# Minibinder variants against a tail fiber protein

Tail fiber protein (the target): MADALASVSNGKLYKGQLLNYYYSRRAESAIGVNGQFLITKGWFGTSSLVTANPTGGWDIANIPLDFANKDLLKKFAECSLICTVSGSTISINATLPEADLPEDKAFDFNTLALVDNKGNIFGVLCCQQDTLHKGKLFTALMTIEQKVA

Starting binder: HLSKKEQLEEIMKFAREQLEKLAEKLKAEDPDRKEWIKILGLSQDGDDVNFGLMVLDDHGKSYSAVYSFKLQN

A model of the two together, with the target as the first chain:
Amino acid sequence: MADALASVSNGKLYKGQLLNYYYSRRAESAIGVNGQFLITKGWFGTSSLVTANPTGGWDIANIPLDFANKDLLKKFAECSLICTVSGSTISINATLPEADLPEDKAFDFNTLALVDNKGNIFGVLCCQQDTLHKGKLFTALMTIEQKVA
Amino acid sequence: HLSKKEQLEEIMKFAREQLEKLAEKLKAEDPDRKEWIKILGLSQDGDDVNFGLMVLDDHGKSYSAVYSFKLQN
């Protein structure tokens, strides 16, 4: 195993949220209202939820349940989500298409938005701000698990 | 002596194991939980590999961890 330096912290390094839109669309789709709800894309960018801490690092505010497309700033990349299901668990793979990034540019990244087939954000992941560029790999693996009686 | 590809595979296995430990900790603390989100974010820049783990329940409680590795020749 490569040498590792590990820490465990509560809530400071990432924040994730499924939005009100997700829950509404999931309910509507179950009864055939407003068309099928499909998990389709990931958008890479920034948001004002992640701000520099004067003492170092980045503060991540709670993600509002009404976070919308306009709240994702400086979008620089889009991926197709690879989704699978097992029982009641949804697995989502969002991989930065870094090979398609311009050779000599770097992009601030602190927010990944999950987007449905209508082009609306339904989930958000915020992280400590990083710089992404061609040749730097990034993957987010997410599962949505439910207790089934 | 592991190749860098093999080292990445071992790191990913370790990351998934740690994520499951965090998830079990969260689930054990409140048996009324209905939904959980598990997140593993992995970035790699050359030989520097970083990943962060987060589990979140439907009550807003979360646990997270960050690990950093450097791949060896």

All structures and binding changes here are predicted by computation, not measured.

## The first and third strands

Binder D45, in strand 1, rests against target K136. Does the D45P variant show enhanced affinity over the starting design?

No, predicted affinity is greatly diminished, and no reliable bound arrangement emerges. Proline restricts the backbone and lacks an amide hydrogen, so it may distort this end of the strand. The starting design remains the template, the best so far, on which each variant is built.

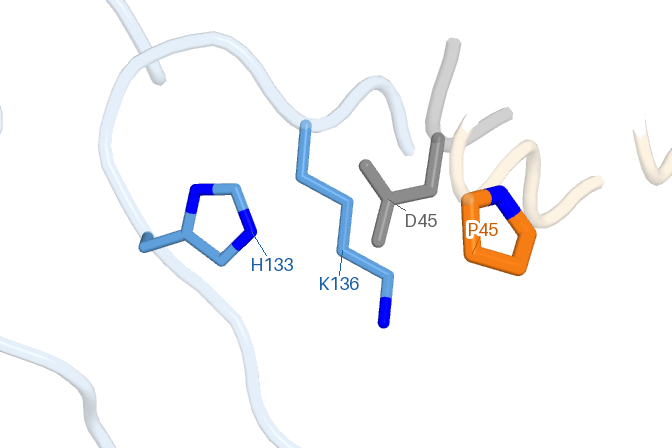
D45P near target H133 and K136, with the old side chain gray, the new one orange and target residues blue. Here and below, any dashes link polar atoms that lie close in one sampled model; only those that persist from model to model count as bonds in the text.

In strand 3, binder V66 makes a backbone hydrogen bond with target S7 and touches target L13. Should we worry that V66A might wreck binding?

No, it is predicted to enhance it, and V66A enters the template. Alanine only grazes target S7, L13 and Y14. Binder M54 gains contact with target G16, while binder G52 loses its hydrogen bond to target Y14. These contacts do not readily explain the gain.

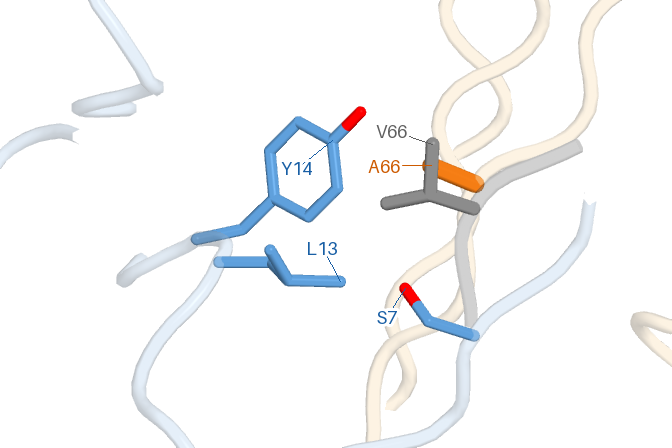
V66A beside target S7, L13 and Y14.

Binder Q44 touches target L137 and pairs with its backbone, while binder F69 lies against target M1 and A4. What is the call on Q44F with F69I: keep, cut or indifferent?

Cut; modelled binding worsens sharply. F44 preserves both interactions, but I69 finds no lasting contact, and binder E20 sits near the like-charged target E145. Lost packing or charge repulsion could contribute, though neither substitution can be blamed alone.

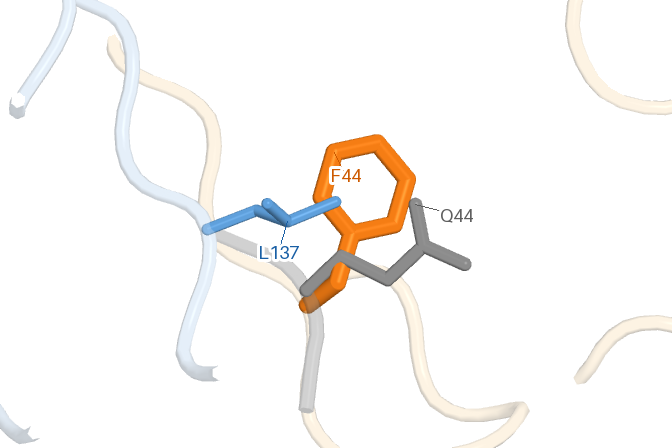
Q44F beside target L137.

Binder S64 touches target Y14, while binder Y67 has no consistent partner on the target. What does S64L with Y67L do to binding?

It greatly weakens predicted binding. L64 meets target N10 and L13, L67 brushes target L5, and binder I11 and F69 both lose target M1. The fit around the target's N-terminus may be disturbed by either substitution.

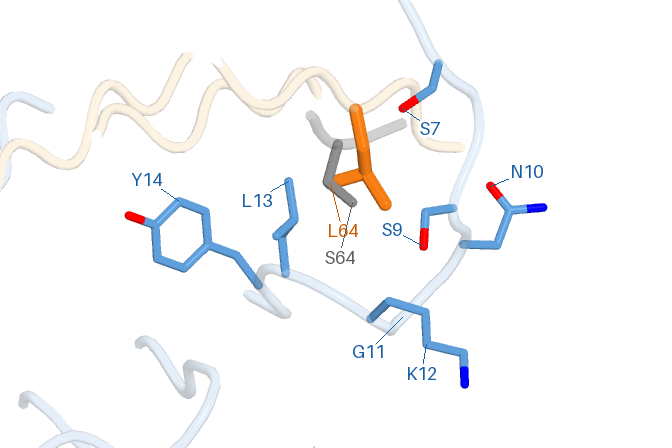
S64L among target S7 and S9 through Y14.

## Along the paired strand

Binder I39 nestles against target L125 and M142. Does binding rise after I39R?

No, it falls steeply in the prediction. Arginine reaches the same two residues, but probably pays heavily for bringing a charge into their nonpolar surroundings.

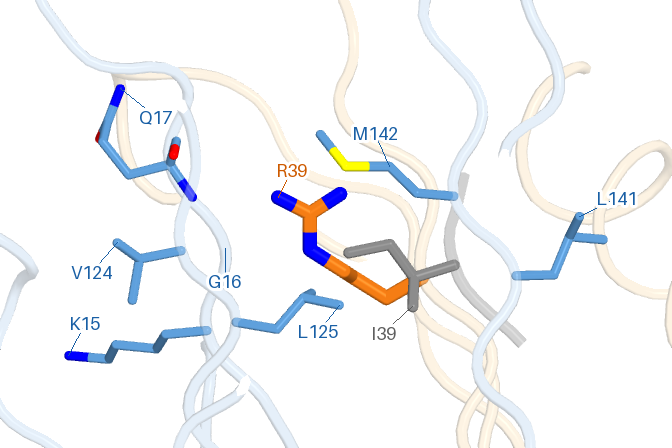
I39R with nearby target residues, including L125 and M142.

Binder W36 lies along target E145, Q146 and K147, with a backbone hydrogen bond and a further hydrogen bond to E145. Does W36R enhance affinity over the template?

No, computed affinity is diminished. Of those interactions, R36 retains only the backbone bond, and it forms no salt bridge with the glutamate. The broad tryptophan ring apparently covers this stretch better than a flexible, charged chain.

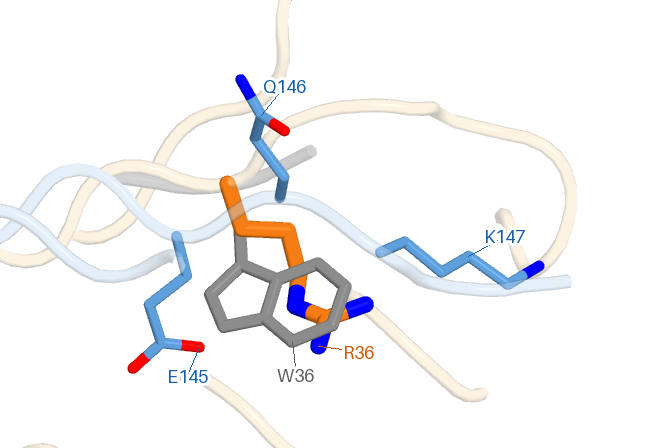
W36R beside target E145, Q146 and K147.

Binder I37 contacts target L18, and binder G41 scarcely reaches target T139 and A140. Is there reason to fear I37V with G41F?

No, binding is predicted to improve, and both join the template. V37 shifts to target M142 and I144, while F41 settles against target Y14, L125, F138 and A140. Filling a largely hydrophobic space that glycine leaves empty is a plausible reason, although the two effects are not separated.

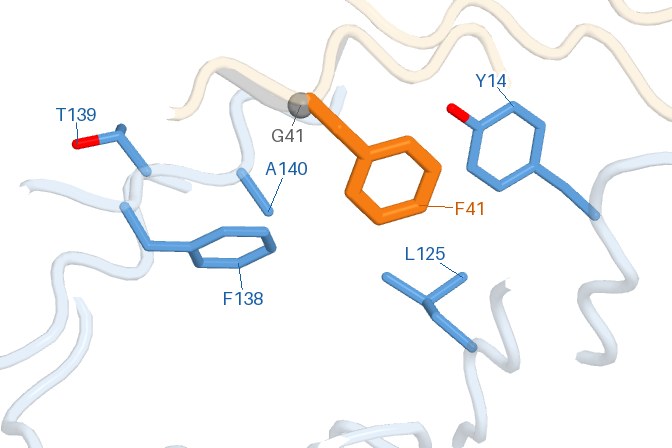
G41F among target Y14, L125, F138, T139 and A140.

## Across the sheet

Binder L42 and A66 form backbone hydrogen bonds with target T139 and A6, respectively. Is L42M with A66T one to keep, one to cut, or neither?

Neither; predicted binding is flat, so the template stands. M42 keeps its backbone bond, which presumably depends little on the side chain, and T66 now leans on target L13.

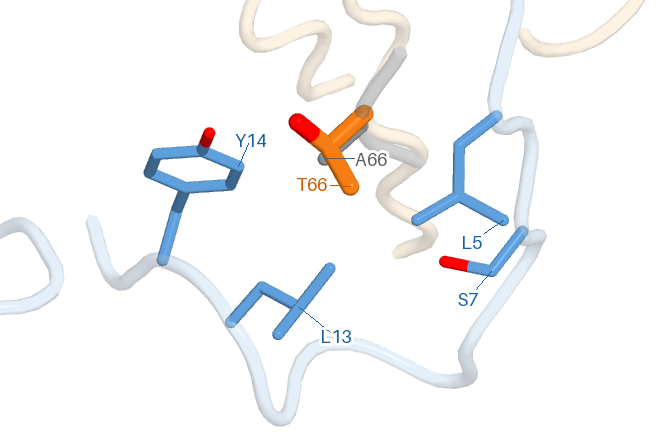
A66T near target L5, S7, L13 and Y14.

Binder L42 pairs with target T139, and binder F69 now touches target A2. What does L42Y with F69M do to binding?

Nothing notable; modelled binding holds steady, and neither is retained. Y42 maintains the pairing, and M69 contacts target A4. Methionine may be an adequate nonpolar stand-in for the ring.

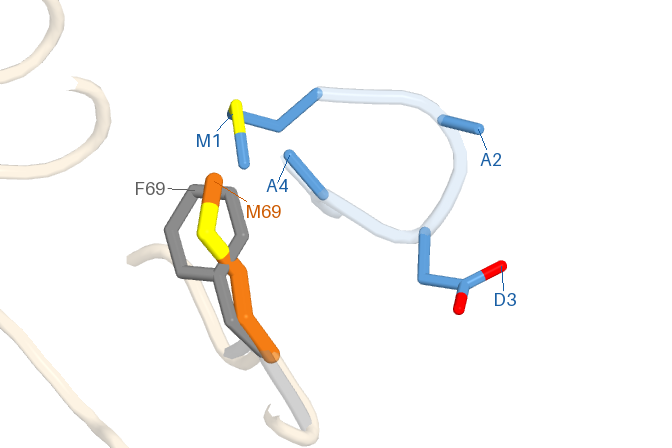
F69M near target M1, A2, D3 and A4.

Binder F41 sits among target Y14, L125, F138 and A140, while binder S68 skims target A2 through L5. Does binding rise after F41Y with S68R?

No, it is predicted to fall. Y41 keeps the same neighbours, and R68 makes a backbone hydrogen bond with target S7. Burying the tyrosine hydroxyl may be costly, but the arginine could also be responsible.

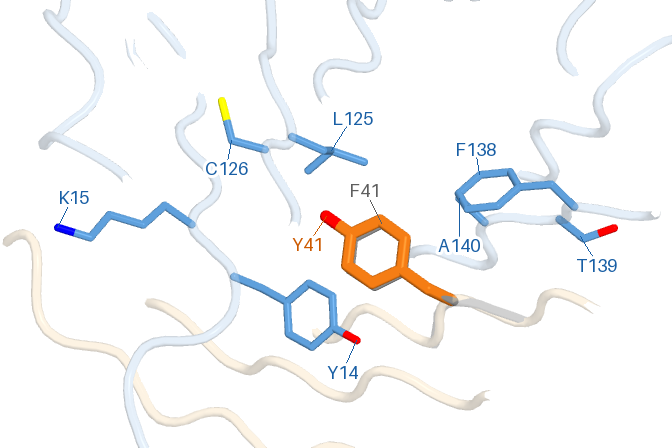
F41Y with surrounding target residues, including Y14, L125, F138 and A140.

## The first strand and the loop before it

Binder R33 only grazes target K147, while binder L40 touches target L141 and bonds to its backbone. Does R33Y with L40Y enhance affinity?

No, expected affinity is diminished. Y33 rests on target K147 and Y40 keeps both interactions, but binder W36, V37 and K38 lose some contact with target I144 and E145. The added rings may unsettle the strand, though the contacts give no firm explanation.

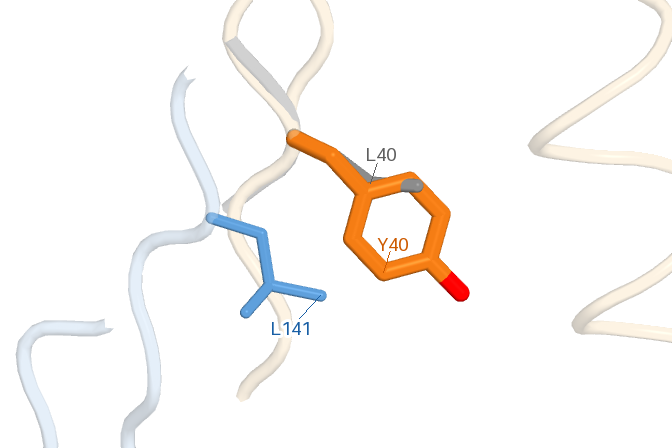
L40Y beside target L141.

Binder K34 and L42 make backbone hydrogen bonds with target K147 and T139, respectively. Should K34E with L42P worry us?

No, the pair seems to leave predicted binding alone, and the template is unchanged. Both bonds persist, and P42 also presses against target T139 and L141. Proline can still accept a hydrogen bond through its carbonyl, which may explain why it is tolerated here.

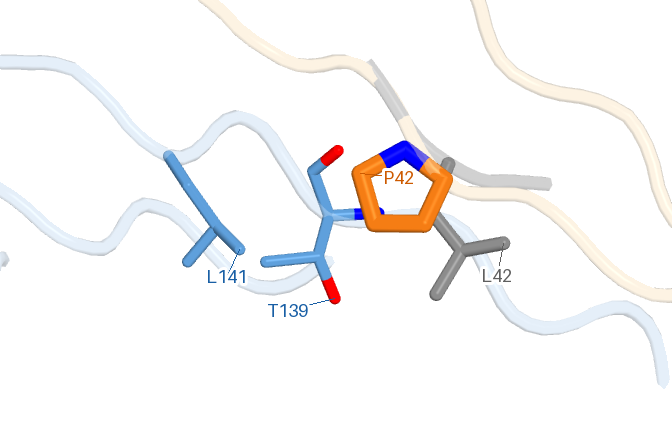
L42P beside target T139 and L141.

Binder L40 meets target L141 through both backbone and side chain. What is the call on L40M?

Indifferent; computed binding is about level, so leucine stays. M40 keeps the backbone bond but gives up the packing, while binder F41 gains contact with target C127. The leucine's packing appears dispensable.

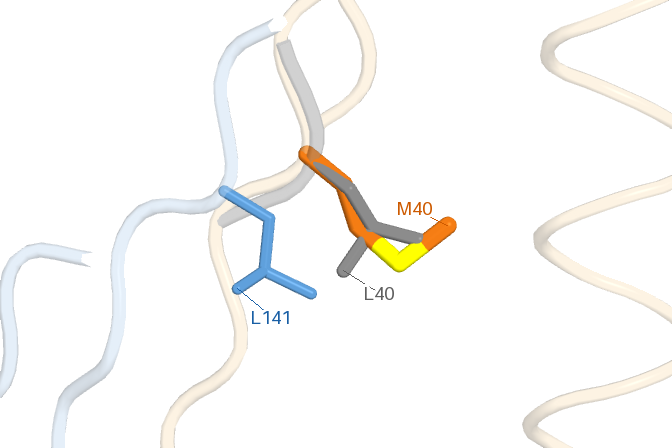
L40M beside target L141.

## Both flanks of the interface

Binder W36 covers target E145 and K147 and hydrogen-bonds to E145, while binder A66 pairs with target A6. What does W36R with A66Y do to binding?

It weakens binding in the model. R36 keeps only its backbone bond, Y66 makes glancing contact with target S7, L13 and Y14, and binder K38 loses its salt bridge to target E145. The result fits the earlier cost of W36R alone, leaving the effect of A66Y uncertain.

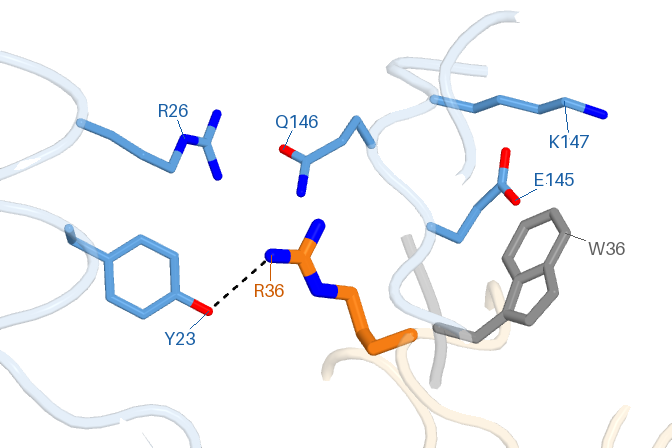
W36R with target Y23, R26, E145, Q146 and K147.

Binder S68 lightly brushes target A2 through L5. Does binding rise after S68T?

No, predicted binding stays flat, and serine remains. T68 forms a backbone hydrogen bond with target S7, but neither that bond nor threonine's preference for strands seems to add much.

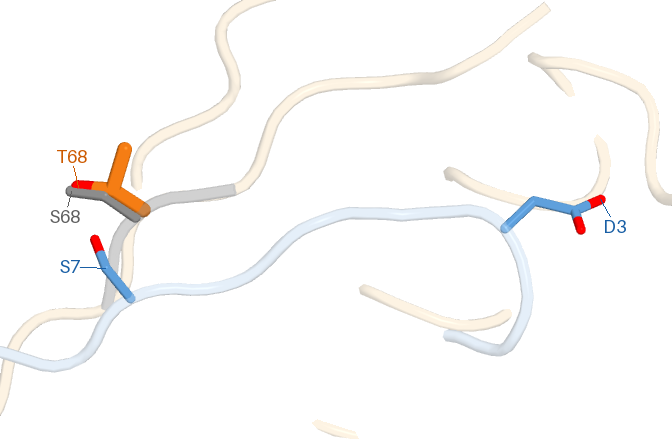
S68T near target D3 and S7.

Binder R33 hardly reaches target K147, and binder F51, in strand 2, hardly reaches target Y14. Does R33A with F51V enhance affinity over the template?

Yes, predicted affinity is enhanced, and both are carried forward. The smaller residues remain marginal contacts. Elsewhere, binder K27 forms a salt bridge with target E145 and binder E35 regains its hydrogen bond to target Y23, although binder W36, V37 and K38 each lose a contact. The benefit may be indirect and cannot be assigned to either substitution.

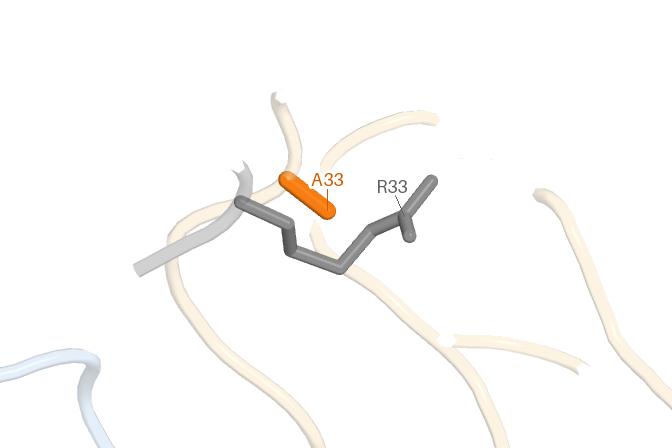
R33A, with no target residue close enough to be drawn.

Binder D45 hydrogen-bonds to target H133 and touches target K136, while binder S64 bonds to the backbone of target G11. Might D45Y with S64L wreck binding?

No, modelled binding appears unchanged, and neither is adopted. Y45 lies against target H133, G135 and K136, and L64 against target S9, L13 and Y14, so packing may offset the lost hydrogen bonds. This casts suspicion on Y67L in the earlier S64L variant, though the template has changed since.

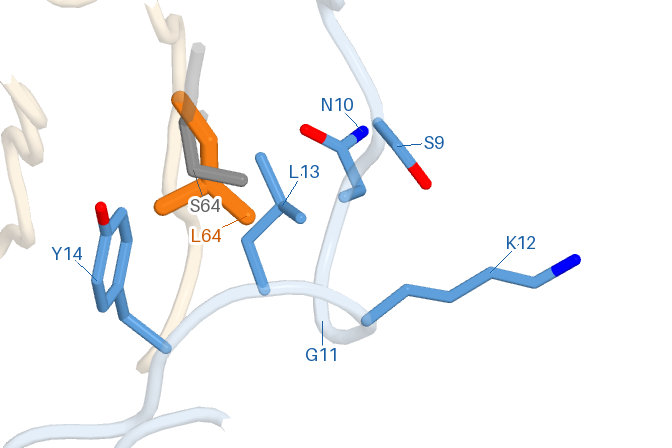
S64L among target S9 through Y14.

## The whole interface

The best design carries R33A, I37V, G41F, F51V and V66A. It is predicted to bind far better than the start, with a confidently modelled interface.

Final binder: HLSKKEQLEEIMKFAREQLEKLAEKLKAEDPDAKEWVKILFLSQDGDDVNVGLMVLDDHGKSYSAAYSFKLQN

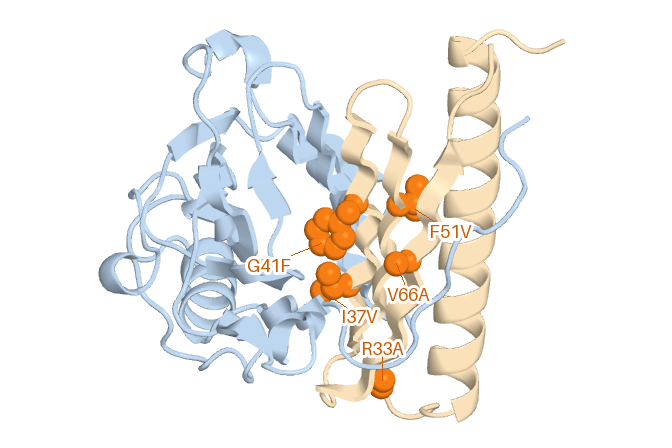
The final complex, with the target pale blue, the binder pale orange and side chains that differ from the start as orange spheres.

The predictions favor a binder that pairs its backbone with target L137 through K147, using binder positions 34, 36, 38, 40, 42 and 44. Along that strand, they favor tryptophan at 36, a nonpolar residue at 39 against target L125 and M142, and phenylalanine at 41, tested together with valine at 37. Polar contacts complete this side: binder E35 meets target Y23, R26 and Q146, and binder K27 and K38 pair with target E145.

Smaller side chains are favored at binder position 66 and, jointly, at 33 and 51, while 42 accepts varied residues. The clearest things to avoid are proline at 45 and arginine at 36 or 39. Q44F with F69I, S64L with Y67L, F41Y with S68R, and R33Y with L40Y are also disfavored, but the evidence applies only to each pair.